Side-chain replacements in a nanobody directed at an IS200/IS605 family transposase

A helix-borne histidine, able both to hydrogen-bond and to stack, marks the site considered here on an IS200/IS605 family transposase from Bacteroidota. The binder is a 126-residue nanobody. Nothing here is assayed: all structures and effects on binding are computed predictions.

Target sequence: MTHCYTQLNLQIVFAVKYRATLIEDNFKHELYGYMAANINNRSHRCLIINGMPDHIHILLQMHPSESLSSLMQIIKGSSSRWINAKYCRQQNFKWQEGYSAFSYSQSQIPVVIRYIQNQEKHHQKQTFLEEHKTILNKFNIPYDPQG

Starting nanobody: EVQLVESGGGVVQPGGSLRLSCAASGFTFSYMNMYWYRQAAGIERELIASIFTDGSAYYVKSVKGRFTISRDNSENTMYLQMNSLRAEDTGLYYCAKAKYYILNSPLASVSDVAYWGQGTLVTVSS

Numbering is sequential along each chain and follows no antibody scheme. Initially, CDR1 lies against the target helix bearing Glu30, Gly33 and Tyr34, while CDR3 reaches that helix and also pairs with the target strand at Leu47 and Ile49. Each variant is made from, and compared with, the incumbent, meaning the best design so far.

M32N replaces a CDR1 methionine that only grazes target His29 and Gly33. The replacement is predicted to be roughly neutral for binding, and the incumbent stays. Asn32 makes no persistent contact, and binder Tyr31 parts from target Tyr34. The methionine appears to contribute little in this setting.

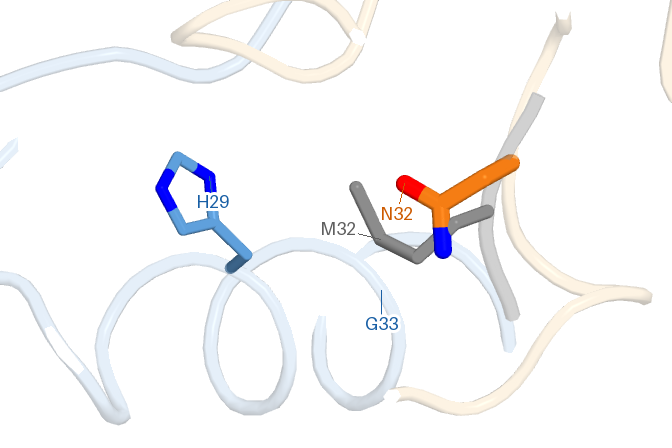
M32N beside target His29 and Gly33, with the old side chain in gray, the new in orange and target residues in blue. In every panel, a dashed line is a polar contact in that particular model; a bond that most other predictions lack is treated as absent in the text.

Y101L alters a CDR3 tyrosine that nestles among target Tyr32, Ala36, Cys46, Ile48 and Ile49 and pairs backbone to backbone with Ile49. Under this variant, interaction with the target is expected to be strongly disfavoured, and it is dropped. The binder can no longer be placed reliably. Leucine probably lacks the reach and flat face to fill the space between helix and strand.

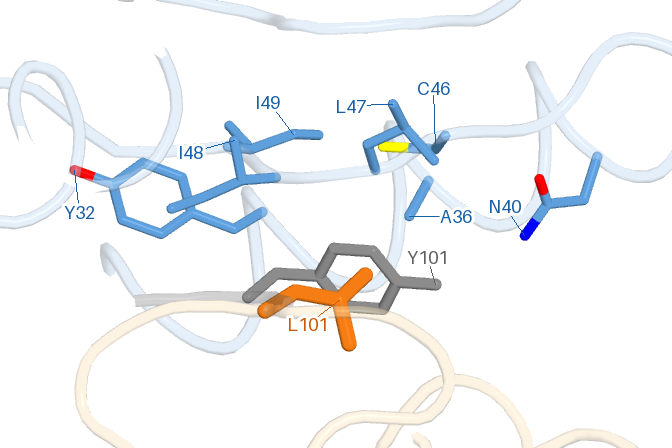
Y101L among target Tyr32, Ala36, Asn40, Cys46, Ile48 and Ile49.

K99P replaces a CDR3 lysine that forms a salt bridge with target Glu120 and a backbone hydrogen bond to target His29. The predicted effect on affinity is severely detrimental, so lysine remains. Pro99 keeps the backbone bond but not the salt bridge. Loss of the charge is a likely cause, perhaps compounded by proline's rigidity.

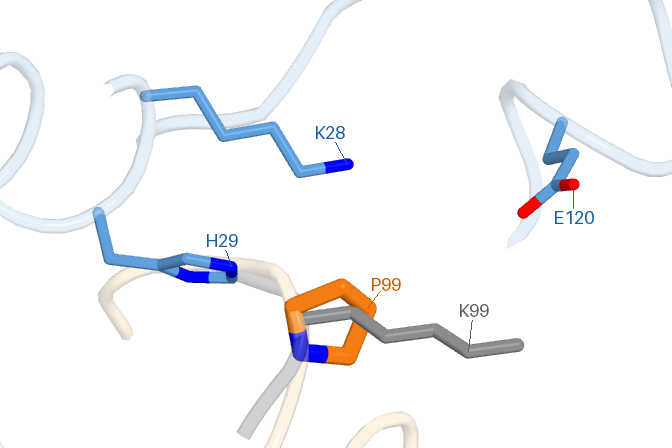
K99P with target Lys28, His29 and Glu120.

K99F puts an aromatic ring in place of the same salt-bridging lysine. With it present, the binder's modelled hold on the target loosens, and the incumbent stands. Phe99 leans on target Lys28, giving up both His29 and Glu120. Nonpolar contact seemingly does not repay the lost charge pairing.

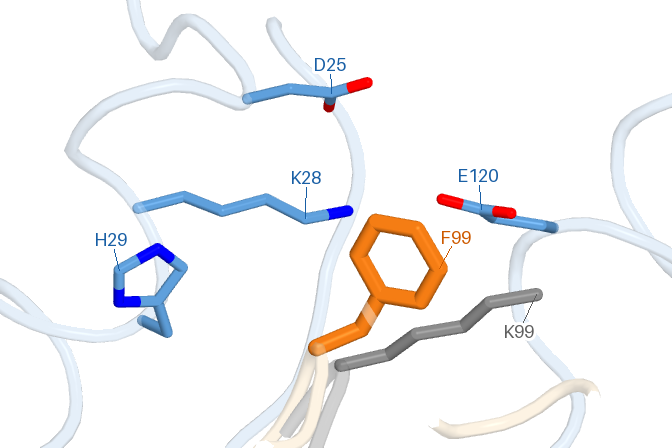
K99F with target Asp25, Lys28, His29 and Glu120.

A98G removes the methyl group of a CDR3 alanine whose backbone hydrogen-bonds to target His29. When introduced, it improves predicted binding, and the variant becomes the incumbent. Gly98 merely brushes His29, so the contacts do not explain the gain. Glycine may let the loop adopt a less strained conformation.

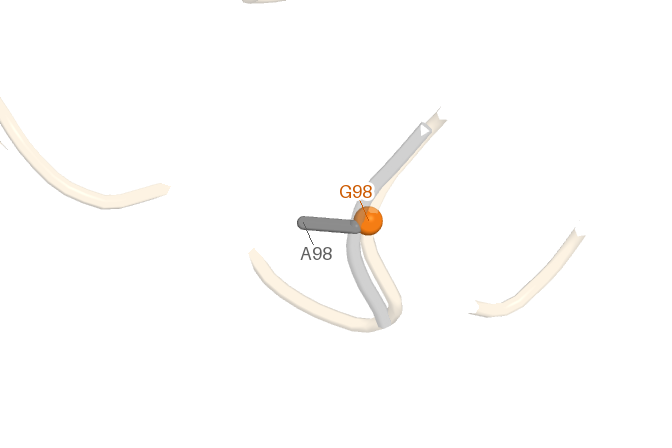
A98G, with no target residue near enough to be drawn.

Y31A truncates a CDR1 tyrosine that rests on target Gly33 and Tyr34. The replacement is computed to be unfavourable for binding and is not kept. Ala31 still meets Gly33 but falls short of Tyr34. A glycine leaves a shallow hollow on a helix face, and a methyl group probably covers too little of this patch.

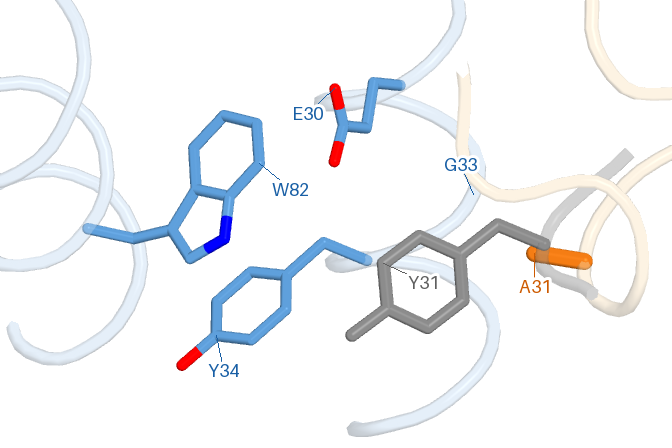
Y31A with target Glu30, Gly33, Tyr34 and Trp82.

K99L replaces the lysine that now lies against target Glu120 as well as bridging to it and bonding to target His29. Under this variant, the modelled interaction is heavily disfavoured, and lysine is retained. No dependable binding geometry emerges. Like proline and phenylalanine, leucine offers the glutamate no countercharge, which is plausibly their shared defect.

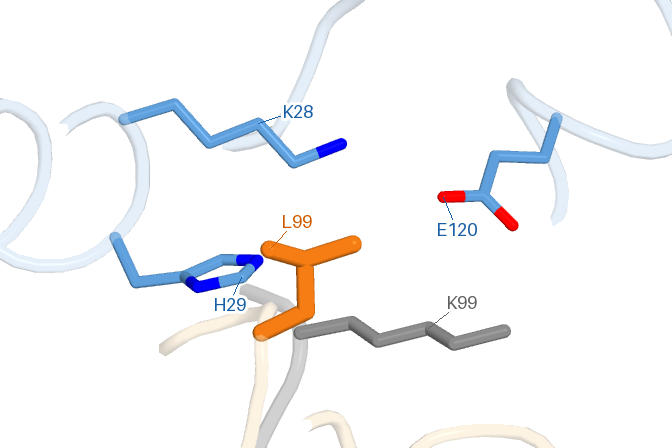
K99L laid onto the earlier design's pose, with target Lys28, His29 and Glu120.

Y31L exchanges the tyrosine over target Gly33 and Tyr34 for a branched aliphatic residue. The expected effect on affinity is beneficial, and Y31L joins A98G in the incumbent. Leu31 preserves both contacts. Elsewhere, binder Tyr101 gains a hydrogen bond to target Asn40, and binder Ile102 leaves target Ile48. Leucine may fit the helix more snugly, allowing CDR3 to settle differently.

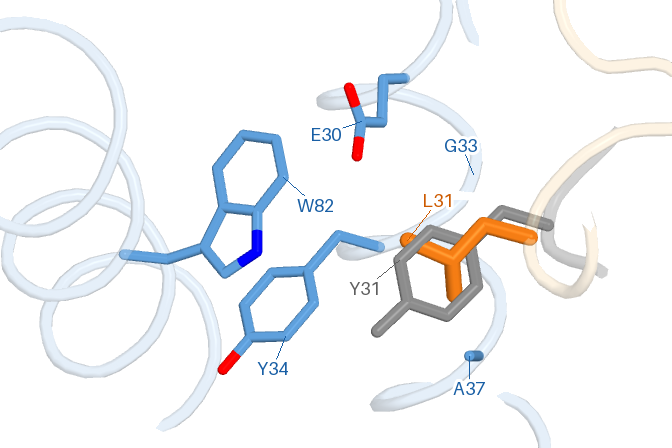
Y31L with target Glu30, Gly33, Tyr34, Ala37 and Trp82.

V110S changes a CDR3 valine that has no lasting contact with the target. With serine present, the binder's grip is predicted to stay about the same, and valine is kept. Ser110 likewise engages nothing steadily, which presumably explains why the change in polarity matters so little.

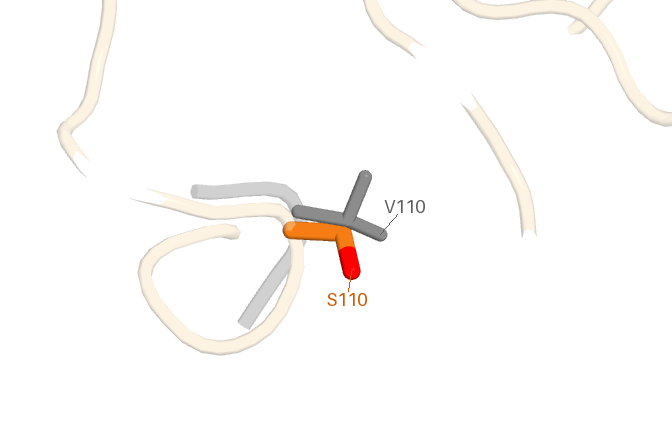
V110S, with no target residue close enough to appear.

Y100T replaces a CDR3 tyrosine that lies against target Ile48, Asn50 and Gln117 and hydrogen-bonds to that glutamine. In this binder it greatly impairs computed binding and is discarded. The arrangement of the complex becomes uncertain. Threonine also bears a hydroxyl, but is probably too short to span from the strand to Gln117.

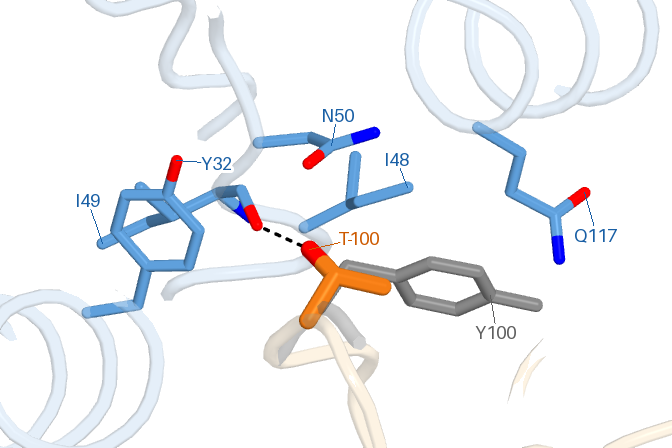
Y100T with target Tyr32, Ile48, Ile49, Asn50 and Gln117.

T28W enlarges a CDR1 threonine that sits against target Glu30, hydrogen-bonds to it through both backbone and side chain, and also bonds to target Lys86. The replacement is predicted to be unfavourable for binding, so threonine stays. Trp28 retains the backbone bond and meets target Tyr34, while binder Ile102 regains target Ile48. The added packing apparently fails to offset the lost side-chain hydrogen bonds.

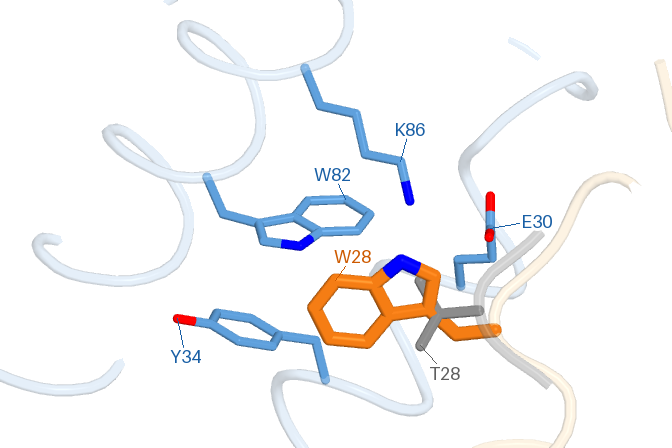
T28W with target Glu30, Tyr34, Trp82 and Lys86.

K99P recurs, now alongside Gly98 and Leu31, at a lysine still linked to target His29 and Glu120. Interaction is again expected to be strongly disfavoured, and the incumbent is unchanged. This time the binder has no trustworthy placement. A flexible neighbouring glycine does not rescue proline, consistent with a need for the charge.

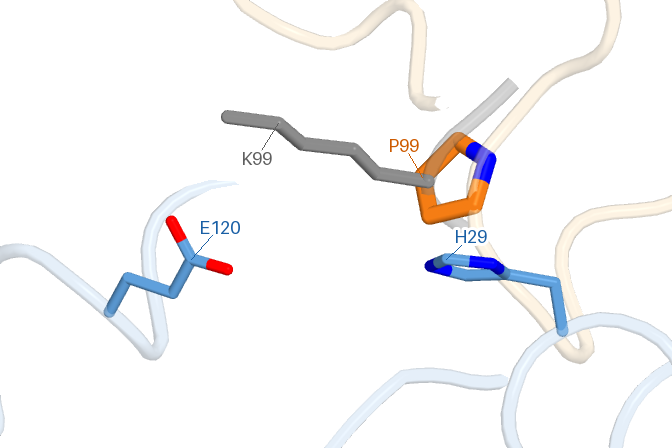
K99P laid onto the earlier design's pose, with target His29 and Glu120.

L31S places a small polar residue where leucine covers target Gly33 and Tyr34. The modelled effect on affinity is sharply detrimental, and leucine remains. Ser31 touches only Gly33. In addition, binder Thr28 loses its bond to target Lys86, and binder Tyr101 its contact with target Tyr32. Together with the alanine result, this suggests that hydrophobic bulk here helps seat the binder.

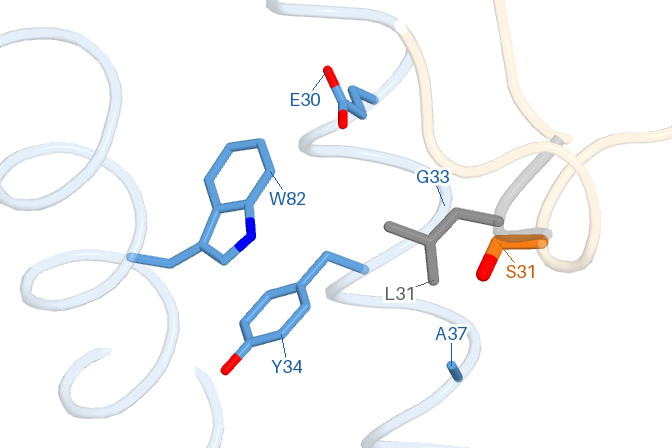
L31S with target Glu30, Gly33, Tyr34, Ala37 and Trp82.

Y101M substitutes methionine for the tyrosine lodged between the target's helix and strand, now also bonded to target Asn40. With it present, the predicted hold loosens drastically, and the variant is set aside. No bound orientation can be assigned with confidence. As with leucine at this position, hydrophobicity alone seems insufficient, although neither variant separates the value of the ring from that of its hydroxyl.

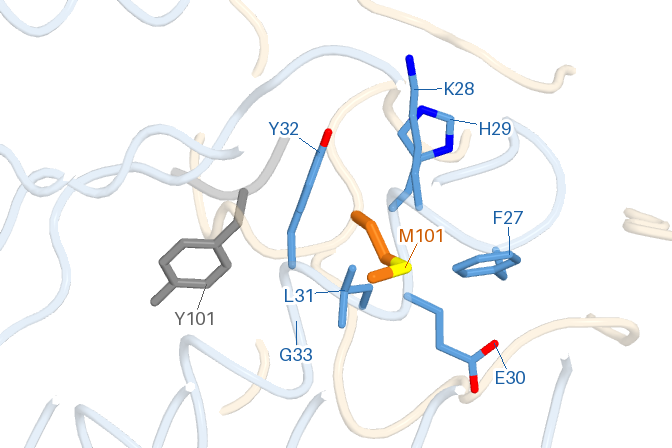
Y101M laid onto the earlier design's pose, with target residues Phe27 through Gly33.

K97Y replaces a CDR3 lysine that scarcely reaches target His29. When introduced, it improves modelled binding and is carried into the incumbent. Tyr97 lies against His29, and contact between the rings is a plausible source of the gain. Binder Lys99 loses its backbone bond to that histidine, which suggests that its salt bridge is the more important link.

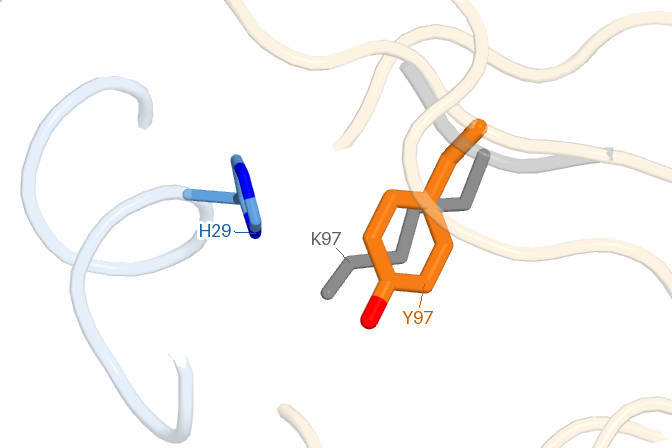
K97Y beside target His29.

Y97F removes the hydroxyl from the tyrosine resting on target His29. The replacement is computed to be about neutral for binding, and tyrosine is retained. Phe97 maintains the contact, and binder Tyr115 now meets the histidine too. The ring, more than the hydroxyl, therefore seems to supply the benefit.

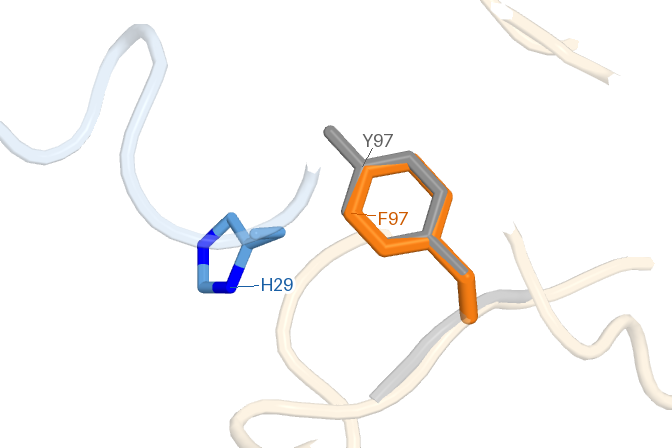
Y97F beside target His29.

The best design overall combines Y31L, K97Y and A98G. It is predicted to bind far better than the starting nanobody, and its interface is modelled with confidence.

Final nanobody: EVQLVESGGGVVQPGGSLRLSCAASGFTFSLMNMYWYRQAAGIERELIASIFTDGSAYYVKSVKGRFTISRDNSENTMYLQMNSLRAEDTGLYYCAYGKYYILNSPLASVSDVAYWGQGTLVTVSS

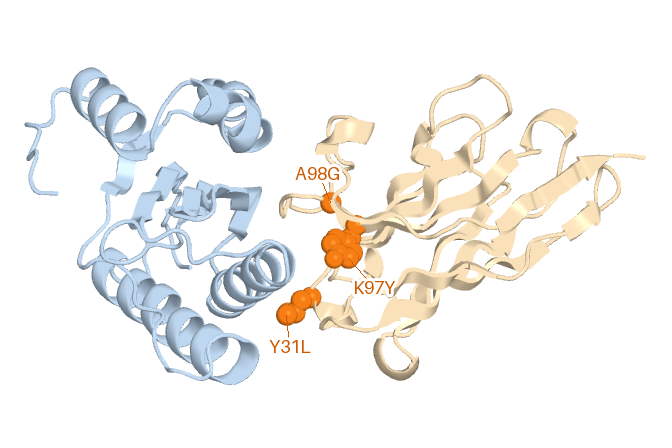
The final complex, with the target in pale blue, the binder in pale orange and side chains that differ from the start as orange spheres.

Against this target, the predictions favour a CDR3 that pairs with the backbone of target Leu47 and Ile49 through binder Leu103 and Tyr101. Binder Tyr101 fills the space between helix and strand, Tyr100 reaches from target Ile48 to Gln117, and Lys99 supplies a positive charge for target Glu120. Beside this core, the preferred binder residues are glycine at 98 and an aromatic ring at 97, facing target His29. In CDR1, the predictions favour a compact hydrogen-bonding threonine at 28 for target Glu30 and Lys86, and a sizeable hydrophobic residue at 31 over target Gly33 and Tyr34, leucine being the best of those tried. Binder positions 32 and 110 each tolerate the polar replacement examined. The predictions argue against uncharged residues at 99, non-aromatic substitutes at 100 or 101, small side chains at 31 and a bulky ring at 28.